Side-chain swaps in a minibinder for a Gcn5 family acetyltransferase

Target, a bacterial Gcn5 family acetyltransferase: MNIEFRELGTVEISDLVELMNNPLVRRHMPLSNDNFGVHECESFLSKKEALWTEYGYGPWAFFIDDEFAGWGGLQSEDGYPDLALVLHPNHWGIGNILYKEIVQRAFGAMKLKAISALLPVTRKSANSLLRLGFRQHGTVTLENKQFNRYLLEKPAYSRNSKN

Starting binder: MLVLEERDFEVESGKGVTYTFYVNFFDDAVDYDSDDDEDEDEEEVERLAEEATRMLRELRRVLSGYEGRIAIVEAIKAYFKEKLQ

All structures and binding outcomes here are computer predictions, not measurements.

1. Q: Is D27S with D31A an upgrade on the starting binder, the first parent sequence?
A: No, it is a large predicted downgrade. Both aspartates form salt bridges with target R131, and without them the binder cannot be placed reliably. At least one of these charges probably anchors it. The parent sequence stays.

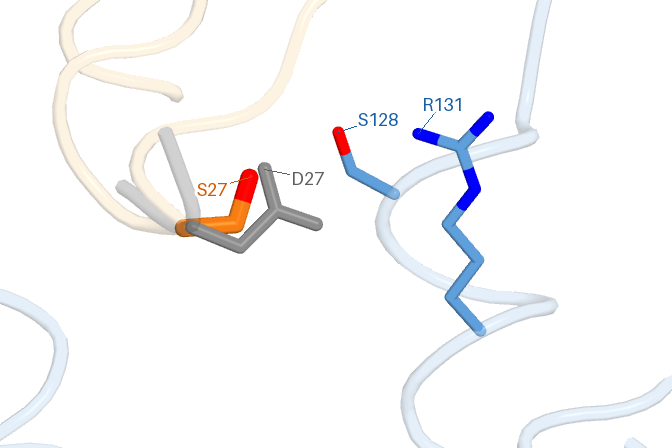
D27S near target S128 and R131, with the old side chain gray, the new one orange and target residues blue. Here and below, any dashes link polar atoms that lie close in one sampled model; a bond that most other predictions lack is treated as absent in the text.

2. Q: Can Y22G with F26Y be regarded as beneficial for engaging the target?
A: No, it is predicted to be highly detrimental. Binder F26 nestles against target G95, N96, Y99 and L132, while binder Y22 grazes target S125. The new design has no dependable bound arrangement. The added hydroxyl may fit poorly, or glycine may loosen the binder's second strand.

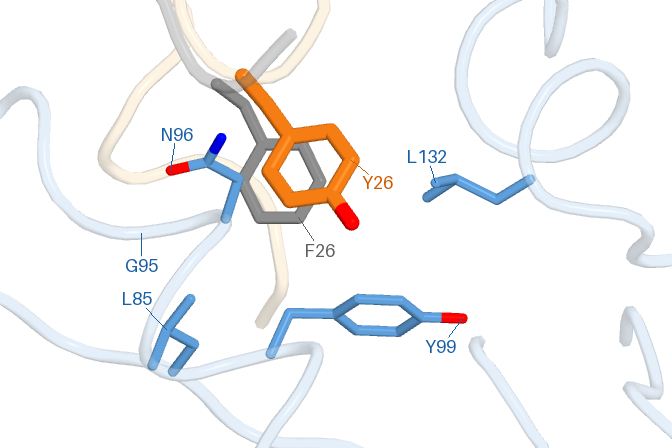
F26Y among target G95, N96, Y99 and L132.

3. Q: After M1W and A29F, how well does this design bind?
A: Probably better than before, in the prediction. Tryptophan keeps methionine's contacts with target M29 and P30 and adds M20, L31, W71 and Q75. On the third strand, phenylalanine lies against target R131, which alanine hardly reaches. Either swap may help by burying more surface. Both enter the parent sequence.

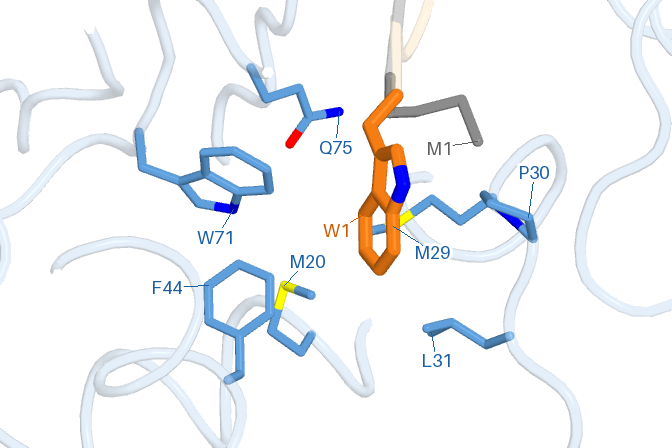
M1W among target M20, M29, P30, L31, W71 and Q75.

4. Q: Is E5L with F29W an upgrade?
A: No, it is a steep computed downgrade. Leucine touches target L87 and W92 but cannot make glutamate's hydrogen bonds to the backbone of target G93 and G95. Either ring at binder position 29 meets target R131, so the lost bonds are the likelier cause.

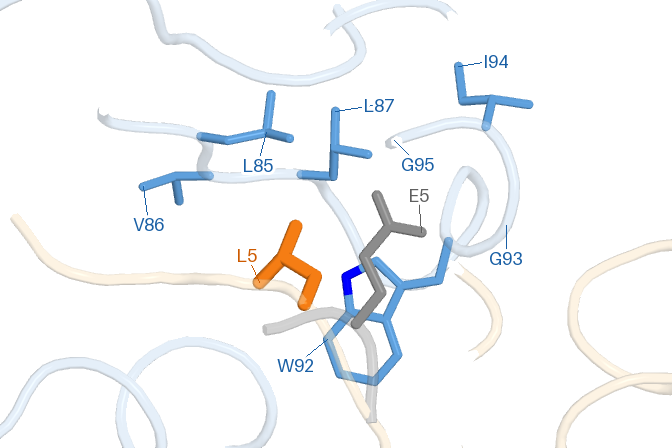
E5L beside target L87, W92, G93 and G95.

5. Q: Can W1M with D33V be considered beneficial?
A: No, it is predicted to be inconsequential. Methionine covers fewer target residues than tryptophan, but its backbone gains hydrogen bonds to target L83 and L85. Valine stays against target K124 and S125 while losing aspartate's bond to the S125 backbone. These changes may be minor or may cancel, and neither swap is kept.

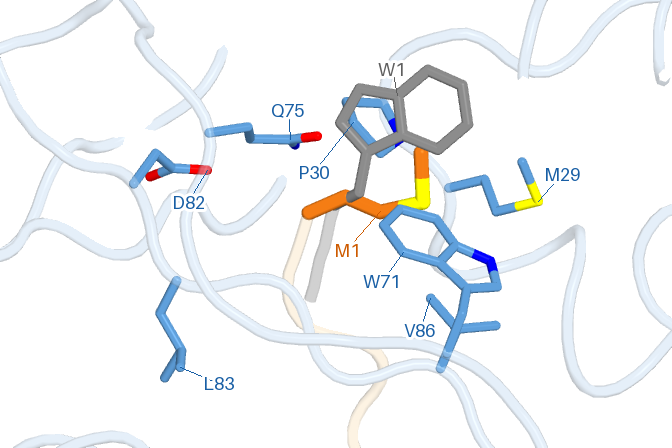
W1M near target M29, P30, W71 and D82.

6. Q: After E5M and R60A, how well does this design bind?
A: It is expected to bind less well than the parent sequence. Methionine contacts target L85, L87, W92 and G95, but this apparently cannot replace glutamate's hydrogen bonds. R60, on the binder's first helix, only brushes target G93, so alanine gives up little direct contact.

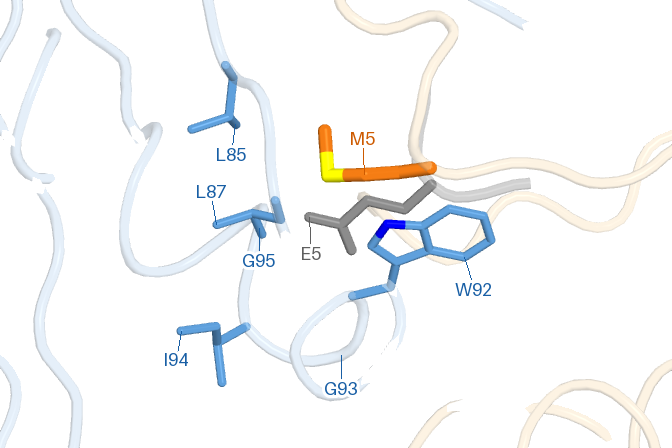
E5M beside target L85, L87, W92 and G95.

7. Q: Is R7I with R69K an upgrade?
A: Yes, a predicted upgrade. On the first strand, isoleucine keeps arginine's contacts with target L24 and W92, a greasy patch that may prefer an uncharged partner. On the second helix, lysine still packs against target W92 and bonds to its backbone, but loses bonds to P89 and N90. Binder F25 also gains contact with target W92. Both swaps join the parent sequence, their separate contributions unknown.

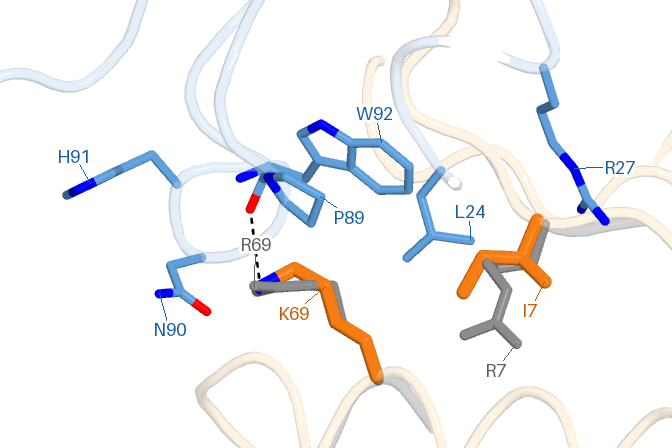
R69K and R7I near target L24, P89, N90 and W92.

8. Q: Can W1M with Y66L be regarded as beneficial?
A: Yes, it is modelled as beneficial. Methionine retains contact with target L31 but loses M20, W71 and a backbone bond to L85. Leucine, on the second helix, meets target L24 and P89 just as tyrosine does. The contacts do not explain the gain. Both swaps are carried forward.

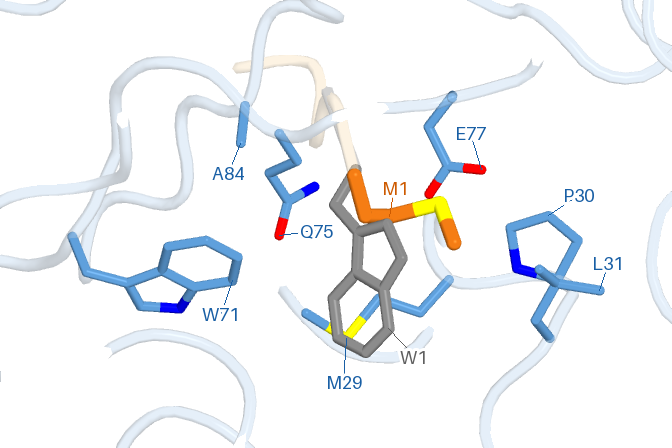
W1M near target M29, P30, L31 and W71.

9. Q: After M1F and R60T, how well does this design bind?
A: About as well as before, by prediction. Phenylalanine trades target L31 for M29 and P30, and its backbone bonds to target D82. Threonine loses arginine's faint contact with target W92 and G93. Both positions seem tolerant, and the parent sequence stays.

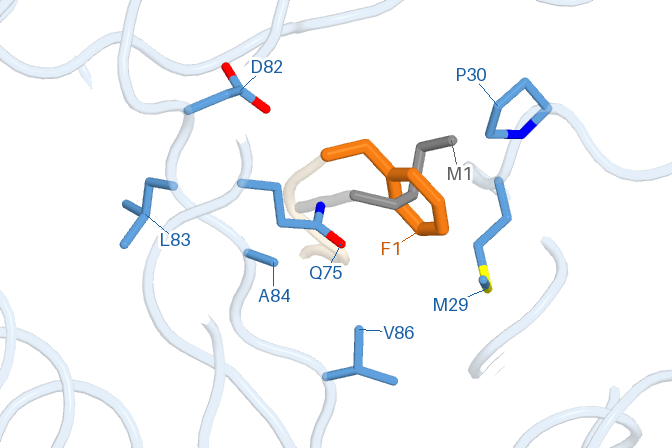
M1F near target M29, P30 and D82.

10. Q: Is E5W with Y22Q an upgrade?
A: No, a predicted downgrade. Tryptophan spreads over target L85, L87, W92 and G95 but forfeits glutamate's bonds to the target backbone. Glutamine only skims target R123 and S125, where tyrosine rests its ring. Either loss could matter.

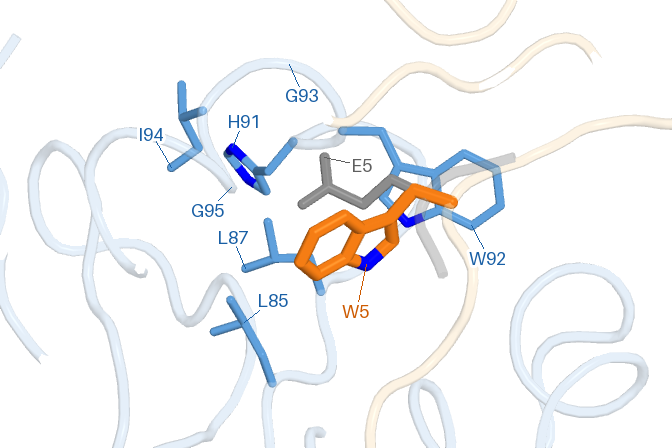
E5W beside target L85, L87, W92 and G95.

11. Q: Can E5L with Y22R be called beneficial for target engagement?
A: No, it is computed to be detrimental. Leucine again lacks the bonds to target G93 and G95. The new arginine puts a positive charge near target R123, which may add repulsion.

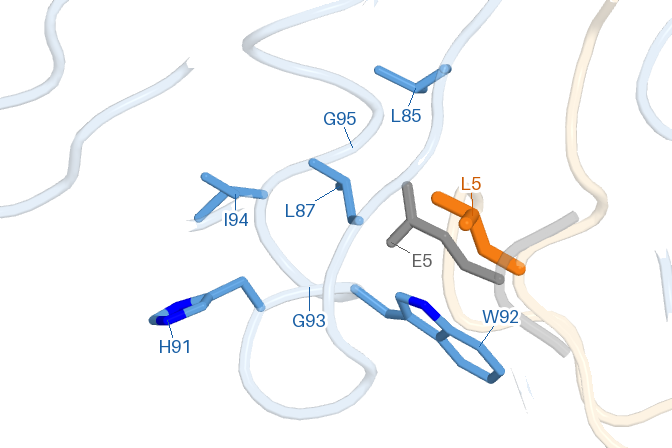
E5L near target L87, W92, G93 and G95.

12. Q: After E5V and Y22Q, how well does this design bind?
A: It is expected to bind far less well. Valine keeps only the contact with target W92, and glutamine scarcely reaches target S125. Design 10 also carries Y22Q and suffers less, so tryptophan's broader packing may partly offset the missing hydrogen bonds where small valine cannot.

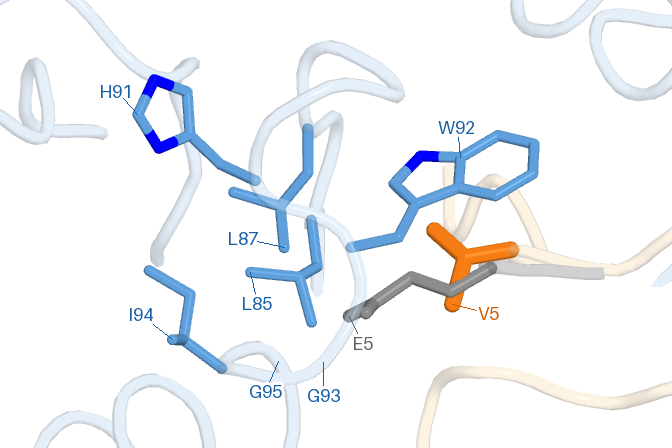
E5V beside target W92, G93 and G95.

13. Q: Is D33H with L66M an upgrade?
A: No, the prediction is more of a sidegrade. Histidine keeps contact with target K124 but lets go of S125, while methionine takes leucine's place against target L24 and P89. That patch seems to accept either nonpolar chain. Neither swap is kept.

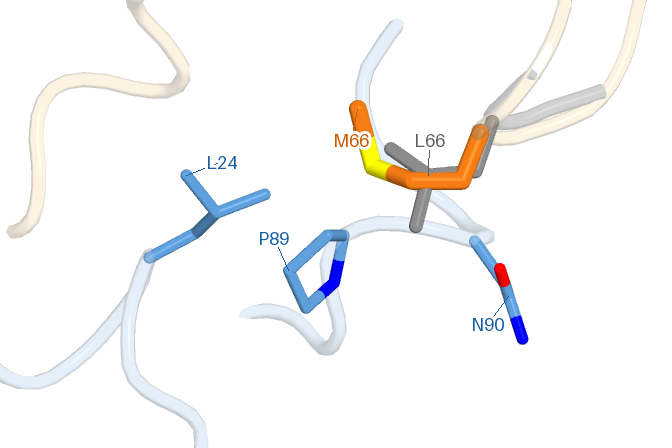
L66M beside target L24, P89 and N90.

14. Q: Can M1L with E5Y be regarded as beneficial?
A: No, it is predicted to be severely detrimental. Leucine loses methionine's contact with target L31. Tyrosine meets target L85 and W92 without glutamate's hydrogen bonds. Between them, binder V3 loses its backbone bond to target L85 and its packing with V25 and M29, suggesting that the binder's opening loop is dislodged.

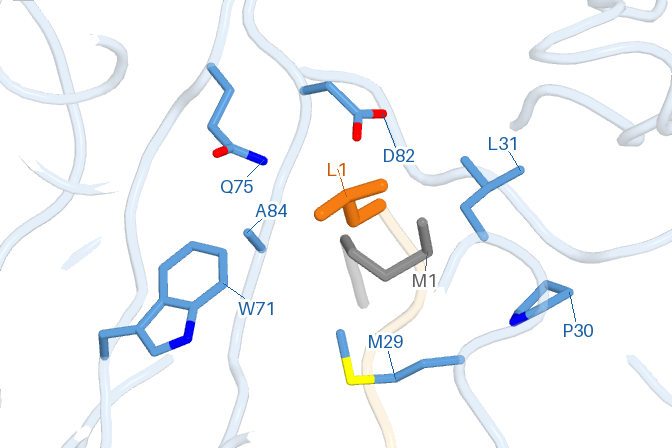
M1L near target L31, D82 and A84.

15. Q: After Y32F and R60F, how well does this design bind?
A: Probably about as well as before, as modelled. Binder position 32 loses a glancing contact with target S125, and the new ring at position 60 settles against target G93. Both sites appear peripheral, and the parent sequence stays.

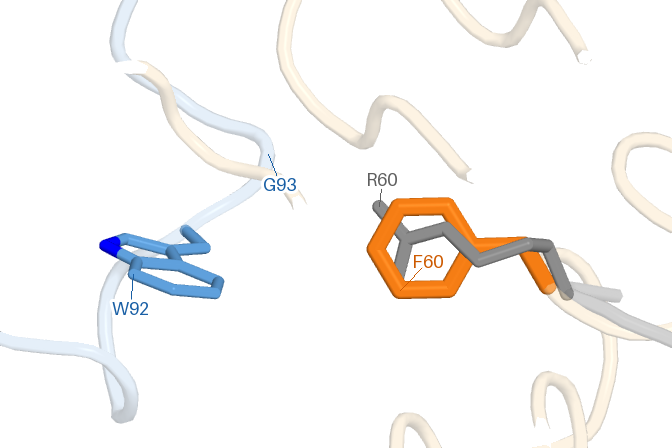
R60F beside target W92 and G93.

16. Q: Is Y22E with F26N an upgrade?
A: No, a computed downgrade. Glutamate gains a salt bridge with target R123 and a hydrogen bond to S125. Asparagine bonds to target N96 but gives up phenylalanine's packing against target L85, G95, N96, Y99 and L132. The new polar links probably cannot repay the lost aromatic packing.

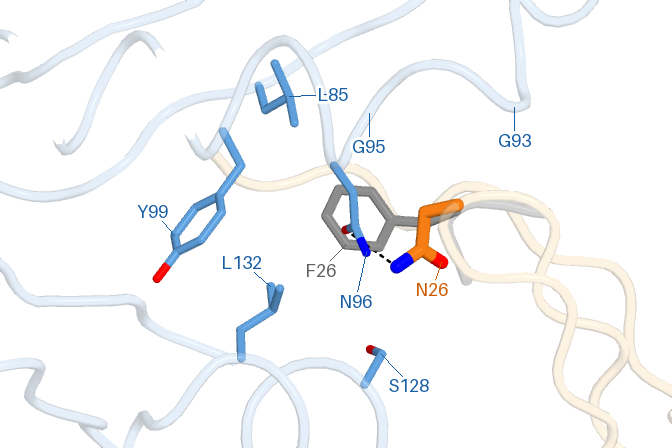
F26N among target L85, G95, N96, Y99 and L132.

The best overall is design 8, which differs from the start by R7I, A29F, Y66L and R69K and is predicted to bind far better.

Its sequence: MLVLEEIDFEVESGKGVTYTFYVNFFDDFVDYDSDDDEDEDEEEVERLAEEATRMLRELRRVLSGLEGKIAIVEAIKAYFKEKLQ

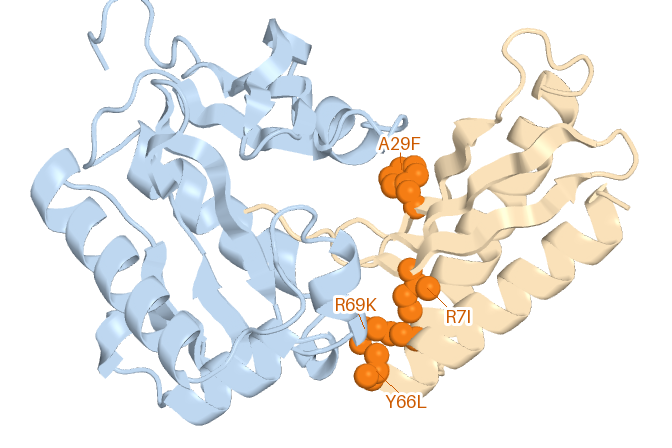
The final complex, with the target pale blue, the binder pale orange and side chains that differ from the start as orange spheres.

For this target, the predictions favor glutamate at binder position 5, hydrogen bonded to the backbone of target G93 and G95. Every design with a nonpolar or aromatic replacement fares worse, although each carries a second swap. They also favor phenylalanine at binder position 26, against target Y99 and L132, and aspartates at binder positions 27 and 31, facing target R131. Binder V3 pairs its backbone with target L85, and binder Y22 covers target R123 and S125.

Around this core, the favored binder has nonpolar side chains at 7 and 66 for target L24, phenylalanine at 29 for target R131 and lysine at 69 for target W92. Binder positions 1, 32, 33 and 60 appear more forgiving. The predictions argue against trading binder E5's hydrogen bonds for bulk, removing both acids beside target R131, making binder position 26 more polar, or placing a positive charge beside target R123.